Some protein surfaces offer a binder one neat pocket, but this one, on the target Gp33, offers an exposed strand edge with greasy and aromatic side chains along it, flanked by loops that mix nonpolar residues with histidine and arginine. A binder has to satisfy the strand's backbone, cover its oily side chains and still get along with the polar and charged groups nearby.

Target, Gp33 (possibly one domain of it): MKYTEFEKKVKAIPEVAEVTMRGNMVTVQNSSGYHMIGVSGNFMHSIYTVYDAWRALGEETQAKIYKLAYELTSTPLEEREETKKYYYRLPHSVRGGNYLNYHKESNCLFYSTKFRGIACQTQFTREEYEAIAKEHGIPEGLHLDEGVE
Starting binder, a 93-residue miniprotein: DDDDDDDDDDDEYYLILLIKKGGKIYLELVRVYRENGRDKFYAKLIGVFDSYEDLLAALQSGRVRLDAPPPRPVPYDPRVVAVVYRYLRRRLQ

The two are predicted to dock like this:
Amino acid sequence: MKYTEFEKKVKAIPEVAEVTMRGNMVTVQNSSGYHMIGVSGNFMHSIYTVYDAWRALGEETQAKIYKLAYELTSTPLEEREETKKYYYRLPHSVRGGNYLNYHKESNCLFYSTKFRGIACQTQFTREEYEAIAKEHGIPEGLHLDEGVE
Amino acid sequence: DDDDDDDDDDDEYYLILLIKKGGKIYLELVRVYRENGRDKFYAKLIGVFDSYEDLLAALQSGRVRLDAPPPRPVPYDPRVVAVVYRYLRRRLQ
């Protein structure tokens, strides 16, 4: 479970108003701003329910929130963030036709615009790119990375 | 309805390939176009390099430039992929 998925699902519960990341902890708050439950961002299986606002919740609401918190805390820490994606490009093009395109079905690489076609991938996680680069014998440092927002 | 088949001219695409063959790396500009209802291609050699390090140095120094036509959004077009795939198969065989 990702932090973004947790926030979306837990905010669907009427008693939940906000979810914030404060330091190394995700906190769930009511409409009065009181903390109800916390999930550690540093340790697996660490949930904090010692808040008065938690104790004030009905058992059914506690069960719904705790189930989501348990799923989050049981997710490896490195898997909780959305995986950042990158464009990869050759240096020095004045026309923008230097972006890596990958066609998975044919295992073909070429360079063109960064704007995605349905059949071709232009946005890669670092892991995806490194696997493709290894397979195709592309050395480290050939491409410049550019973060996708 | 229409119209004037400027489609043949508008179906022209440019892309760049790096091809490793025979201990060399070829940087090629490939034009993909349609003629008489058939997909065709033409490849222009931009440069040949003994290593990726030499290629990178040439790109960074500006000794080799990627002079492609103005960038256009490439719509989904399986013909471009098919032409690239056929070309690579031939080039690497």

The target's strand runs through C108, L109, F110, Y111 and S112. On one side lies the loop from L90 to R95, and on another the loop from G137 to L142. The starting binder laid its first strand (L15 to L18) along the target strand, with a backbone-to-backbone hydrogen bond between its I16 and the target's Y111. Its second helix placed Y52, L56 and L59 against the two loops, and a proline-rich loop and third helix covered the rest. Both the structures and the binding outcomes here are computed from models of the complex; nothing was measured in a laboratory. Each step changed one or two residues of the template, the best design so far.

The first step was L15->W, on the binder's first strand. The predicted outcome of L15->W was a loss of binding to the target. Leucine had packed against the target's F110, and so did tryptophan, so the contacts alone don't explain the drop. Tryptophan's much greater bulk may have been hard to fit here. The template stayed as it was.

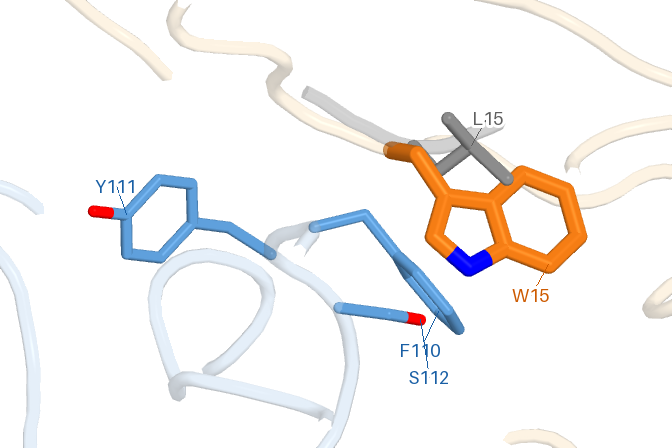
L15->W beside the target's F110, Y111 and S112, with the old side chain in gray, the new one in orange and the target's residues in blue. In every panel, a dashed line is a polar contact in that particular model; some don't hold up in repeat predictions, and the text doesn't count them.

Next came P71->E, in the loop before the third helix. With P71->E in place, the binder was predicted to underperform the template by a wide margin. P71 had packed on the target's R95 and G96; E71 made only slight contact with G96. Nearby residues shifted too, with L59 losing its packing on the target's P91. An acid near an arginine might sound promising, but no salt bridge formed, and the lost nonpolar packing probably cost more. The edit was dropped.

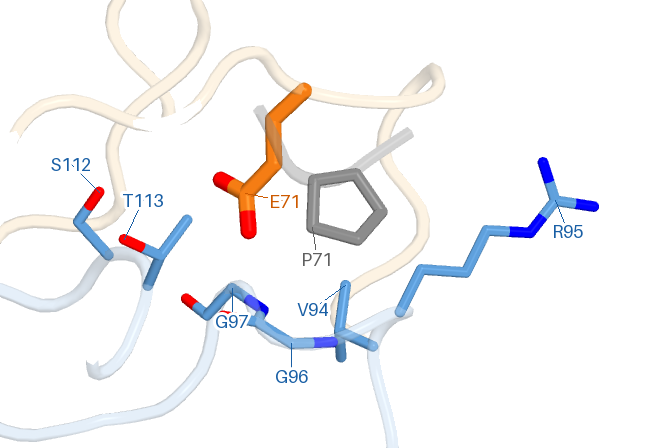
P71->E near the target's R95, G96 and T113.

The following step paired Q60->R, on the second helix, with Y76->V, in the loop. The Q60->R/Y76->V variant bound the target better, probably, in the model's view. Q60 had packed on the target's P91, whereas R60's side chain hydrogen-bonded to the backbone of G141. Y76 had sat on I118 and A119; V76 packed on F110 instead. The binder's P78 also gained contact with the target's H103 and C120. A small nonpolar side chain suits an aromatic neighbor like F110, which may have helped, but the two edits can't be separated. Both were carried into the new template.

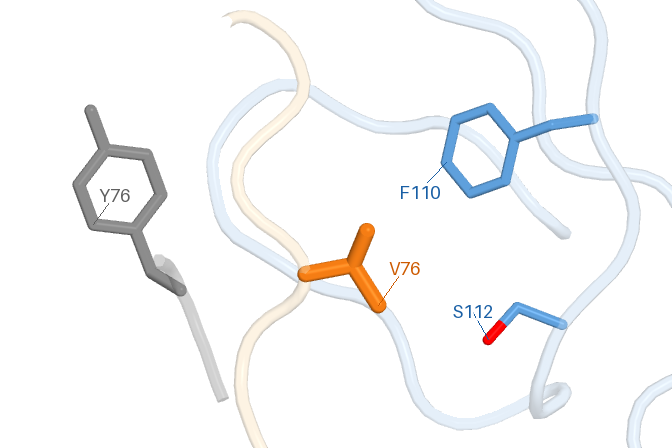
Y76->V near the target's F110 and S112, with the old binder laid onto the new pose.

Y52->E/L55->F changed two positions on the second helix. According to the prediction, this variant bound the target far worse than the template. Y52 had packed on the target's I138, P139 and L142, while L55 had only grazed L142. The model could not settle on a reliable placement for the variant, so its new contacts can't be read. Swapping an aromatic ring for a negative charge against such a nonpolar patch is a likely problem, though L55->F may have contributed. The template was kept.

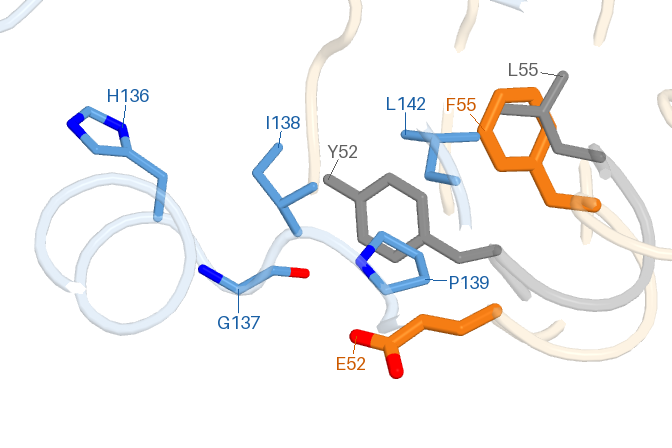
Y52->E and L55->F near the target's I138, P139 and L142.

The next step joined L56->Y, on the second helix, to R72->Q, in the loop. By the model's reckoning, the L56->Y/R72->Q variant was a weaker binder than the template. L56 had packed on the target's L142; Y56 reached both P91 and L142. R72 had a slight contact with T113 that Q72 did not hold, while the binder's P70 gained packing on R95. On balance the contacts don't account for the loss, and neither edit can be singled out. Neither was kept.

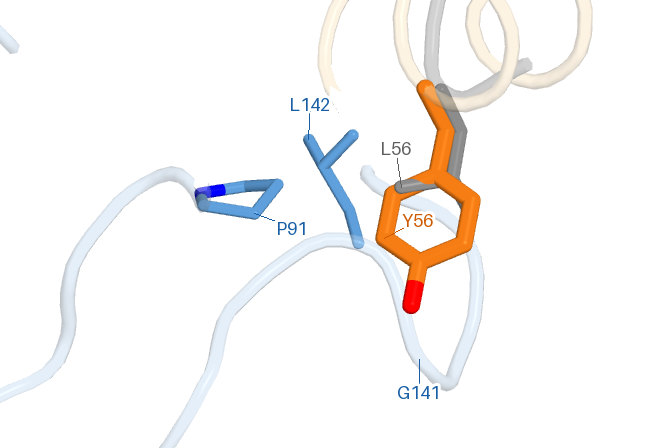
L56->Y near the target's P91, G141 and L142.

I16->A, on the first strand, was then combined with L59->F, on the second helix. With I16->A/L59->F installed, the binder was expected to prove an inferior binder. A16 kept both the backbone hydrogen bond to the target's Y111 and some packing on it. F59 packed on L90 and P91, which L59 had only lightly touched. Alanine offers much less nonpolar surface than isoleucine, which may explain the loss, but F59 could equally be involved. The template did not change.

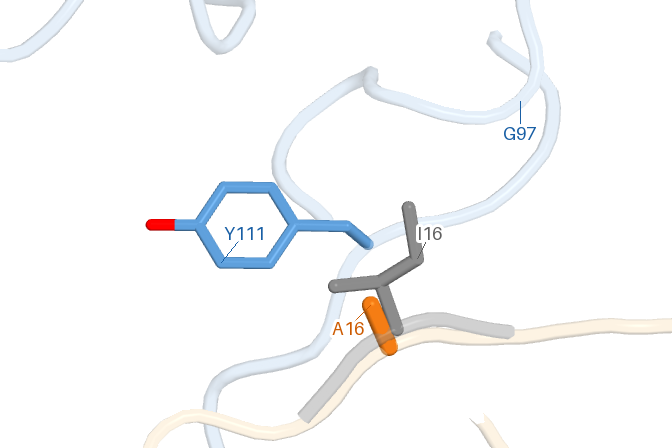
I16->A near the target's G97 and Y111.

L59->S/P71->Q altered the second helix and the loop together. The predicted outcome of L59->S/P71->Q was a large loss of binding to the target. S59's side chain gained a hydrogen bond to the backbone of P91. Q71, however, made no lasting contact, where P71 had packed on R95, G96 and T113. Both edits replaced nonpolar side chains with polar ones, and the one new hydrogen bond probably could not make up for that. The design went back to leucine and proline.

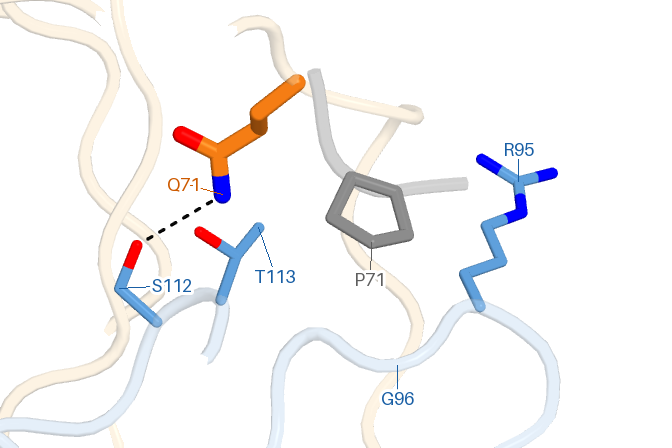
P71->Q near the target's R95, G96 and T113.

L18->Y was a single edit on the first strand. With L18->Y in place, the binder was predicted to underperform the template badly. L18 had packed on the target's Y111, but Y18 found no stable partner. Elsewhere, P75, V81 and Y85 picked up contacts with G117, H103 and S106, while P78 lost H103 and C120. Tyrosine is larger and more polar than leucine, and it probably did not fit the space leucine had filled. Leucine stayed.

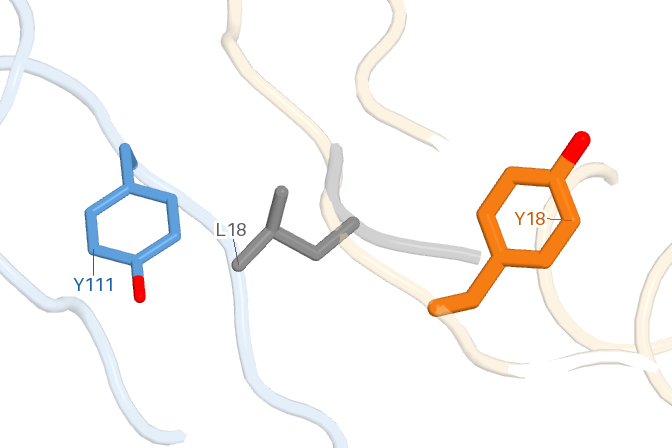
L18->Y near the target's Y111.

L66->Y fell in the loop after the second helix. The L66->Y variant bound the target about equally, probably, as far as the model could tell. L66 had lightly touched the target's H92 and S93; Y66 formed a hydrogen bond to H92 and packed on H92 and V94. The contacts improved without a predicted benefit, and they don't show what offset them. The template kept its leucine.

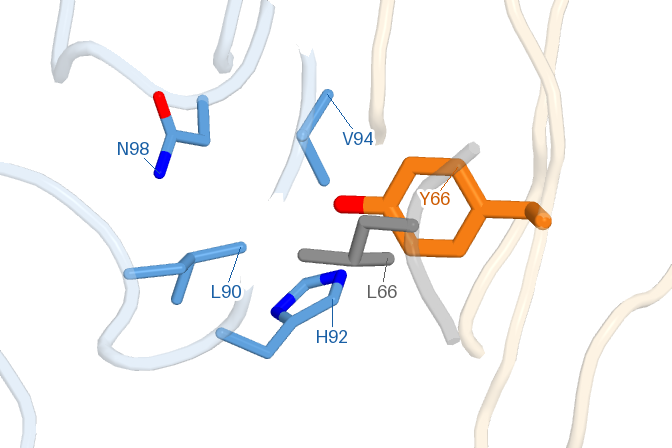
L66->Y near the target's H92 and V94, with the old binder laid onto the new pose.

L59->K tested a charge on the second helix. According to the prediction, the L59->K variant bound the target far worse than the template. L59 had made light contact with L90, P91 and H92 of the target. With lysine there, the model reached no dependable pose, so no replacement contacts can be described. A positive charge is a poor match for the nonpolar L90 and P91, which is the likeliest reason. The edit was rejected.

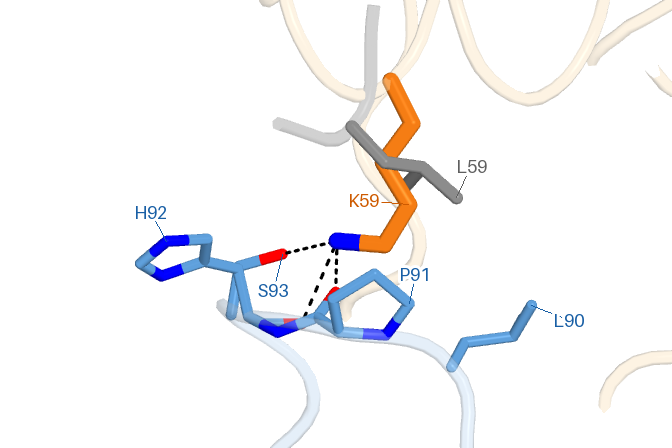
L59->K near the target's L90, P91 and H92.

L18->I/L56->Y touched the first strand and the second helix. By the model's reckoning, the L18->I/L56->Y variant was a weaker binder than the template. I18 still packed on the target's Y111 and added L90, while Y56 packed on P91 as well as the L142 that leucine had covered. Both positions gained a neighbor, so the contacts leave the loss unexplained. The template was unchanged.

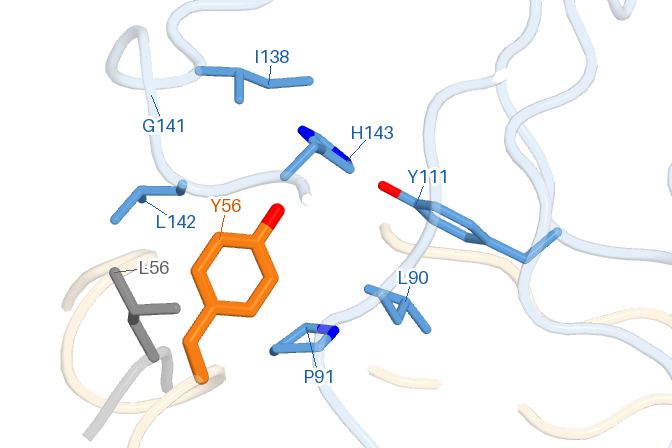
L56->Y near the target's P91, G141 and L142.

Y52->R, on the second helix, was paired with R72->K, in the loop. With Y52->R/R72->K installed, the binder was expected to prove a far inferior binder. Y52 had packed on I138, P139 and L142 of the target, and R72 had barely reached T113. The variant had no trustworthy pose to compare. Putting a charge where an aromatic ring had met nonpolar residues is the more obvious liability, since R72->K kept its charge, but the pair was not separated. Neither edit was kept.

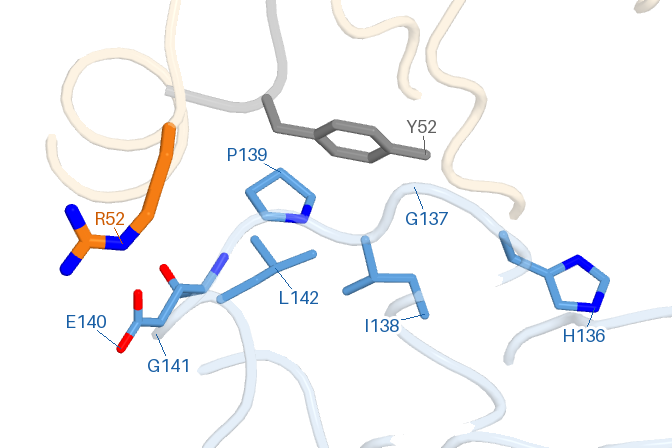
Y52->R near the target's I138, P139 and L142.

L15->F returned to the first strand. The predicted outcome of L15->F was a gain in binding to the target. In this template L15 had only brushed F110, Y111 and S112; F15 packed firmly on F110. The binder's R60 also gained packing on H92, and its V81 on C108. Phenylalanine offers an aromatic partner for F110 with less bulk than the tryptophan tried earlier, which may be why it fared better. F15 joined the template.

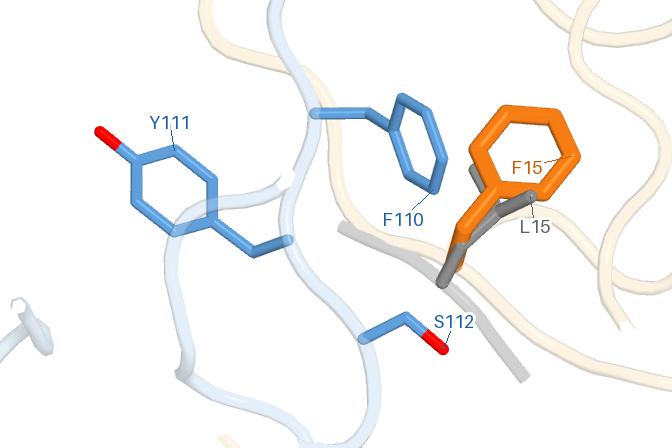
L15->F near the target's F110, Y111 and S112.

R65->V changed the loop after the second helix. With R65->V in place, the binder was predicted to match the template. R65 had touched the target's V94 lightly, and V65 did little more, grazing H92 and V94. L66 gained a backbone-to-backbone hydrogen bond with V94, and D67 a salt bridge with R95, but R60 lost its packing on H92. These changes may have roughly cancelled. R65 stayed.

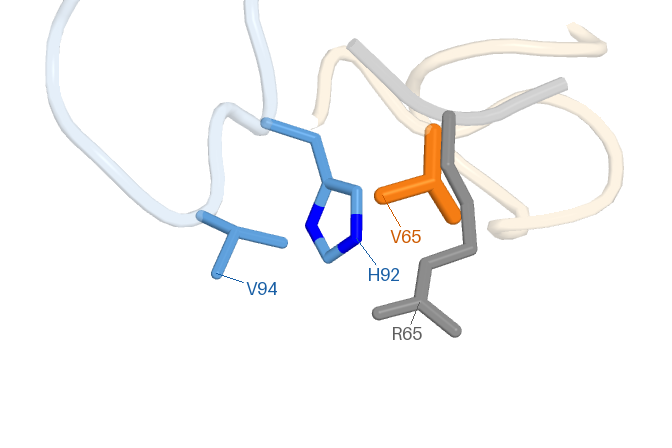
R65->V near the target's H92 and V94.

L59->W put the largest side chain on the second helix. The L59->W variant bound the target much worse, probably, by the model's estimate. W59 kept the packing on L90 and P91 and added H92, while the binder's L66 lost its hold on L90. More contact at one position did not mean better predicted binding; tryptophan's size may have disturbed the fit around it. Leucine remained.

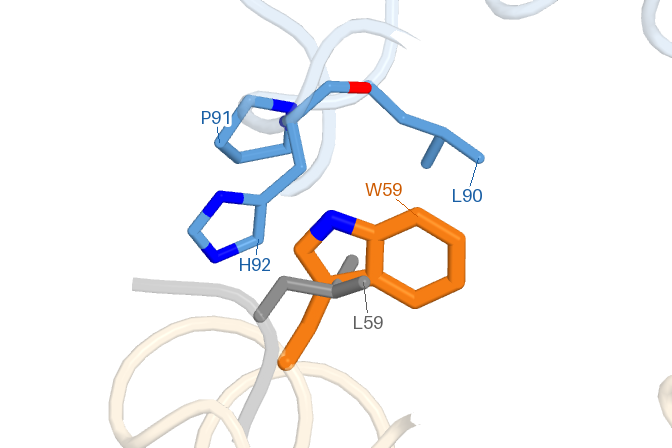
L59->W near the target's L90, P91 and H92.

V48->T, on the third strand, was joined with A68->V, in the loop. According to the prediction, the V48->T/A68->V variant bound the target no differently from the template. Residue 48 had no steady contact before or after. A68 had lightly touched R95, and V68 lightly touched R95 and G97, while R60 lost its packing on H92. With so little contact at either position, a small effect is unsurprising. The template stood.

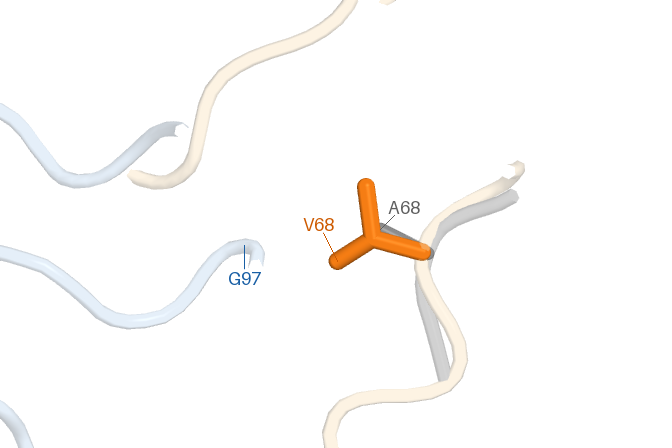
A68->V near the target's G97.

L59->F/V76->S combined the second helix with the loop. By the model's reckoning, the L59->F/V76->S variant was a weaker binder than the template. F59 packed on P91 and H92, exchanging L90 for the histidine. S76 gave up packing on F110 for hydrogen bonds to N101 and the backbone of F115, plus contact with G117. The whole pose shifted: Y14 gained contacts with V94 and G97, but L56, R60 and P71 lost theirs with P91, H92 and T113. Losing nonpolar cover at F110 may have hurt, though the edits were not separated. Both were discarded.

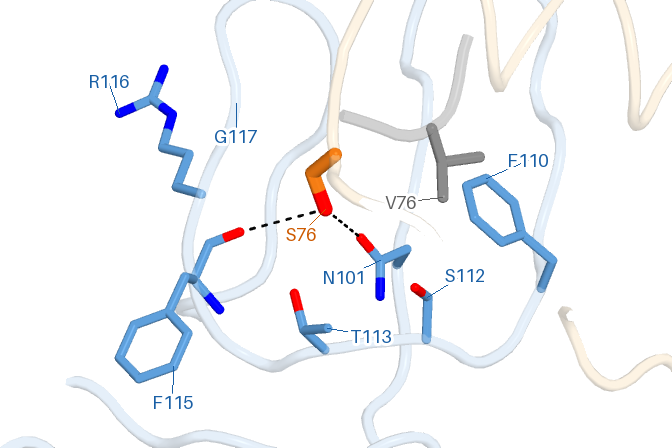
V76->S near the target's N101, F110, F115 and G117.

L18->Q/L59->H changed the first strand and the second helix. With L18->Q/L59->H installed, the binder was expected to prove a far inferior binder. L18 had packed on the target's Y111, and L59 on L90 and P91. No reliable pose emerged, so the new contacts are unknown. Both edits put polar groups where leucines had met largely nonpolar surface, a probable reason for the drop. The template was left alone.

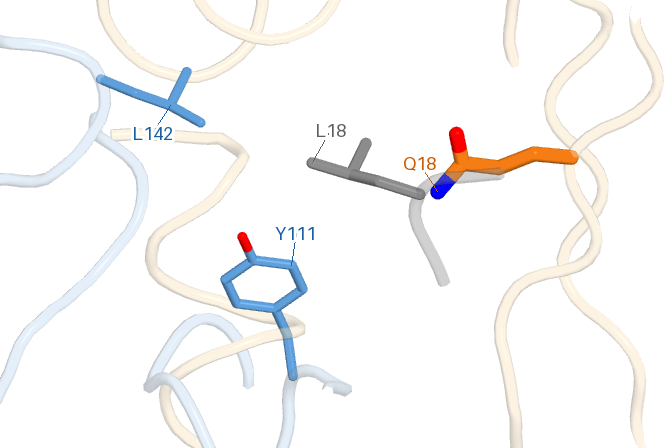
L18->Q near the target's Y111 and L142, with the variant laid onto the earlier design's pose.

The best design overall was therefore the start with Q60->R, Y76->V and L15->F, predicted to bind far better than the original.

Final binder: DDDDDDDDDDDEYYFILLIKKGGKIYLELVRVYRENGRDKFYAKLIGVFDSYEDLLAALRSGRVRLDAPPPRPVPVDPRVVAVVYRYLRRRLQ

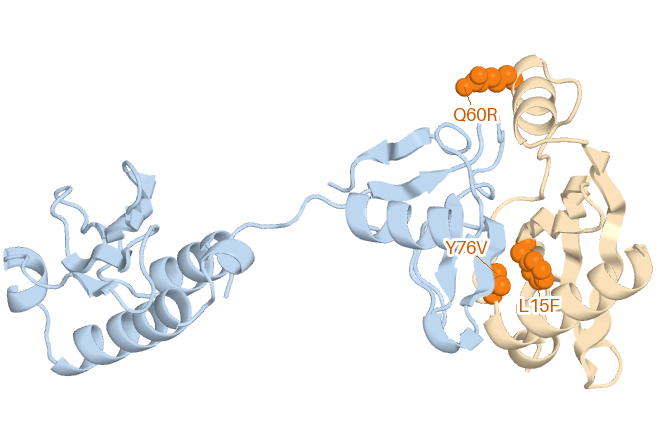
The whole final complex, with the target in pale blue, the binder in pale orange and the side chains that differ from the start as orange spheres.

What does this target want from a binder? The predictions favor a nonpolar first strand along the target's F110 and Y111. Position 15 did best with phenylalanine, while tryptophan, tried in the starting design, lost ground. Position 18 favors leucine: tyrosine alone was far worse, and isoleucine and glutamine failed in pairs. Isoleucine at 16 looks worth keeping, though alanine was tried only alongside another edit.

On the second helix, L59 is the clearest case. Lysine and tryptophan each failed badly alone, and phenylalanine, serine and histidine all sat in losing pairs, so the site seems to want a nonpolar side chain of leucine's size against L90 and P91. Tyrosine at 52 suits the patch of I138, P139 and L142, and both charged replacements came in pairs that did far worse. Leucine at 56 is the safer choice, since tyrosine appeared in two losing pairs. Arginine at 60 arrived with a winning pair, so its own value is unproven.

In the loop, proline at 71 is favored: glutamate alone was much worse, and glutamine was part of a poor pair. Valine at 76 gives F110 a small nonpolar neighbor, again with the doubt that comes from paired edits. Positions 65 and 66 look tolerant, as do 48 and 68, which were changed together.

The main things to avoid are charged or polar groups against the nonpolar patches, and oversized side chains where leucine already fits. A longer contact list is no guarantee either, because several variants gained neighbors and were still predicted to bind less well.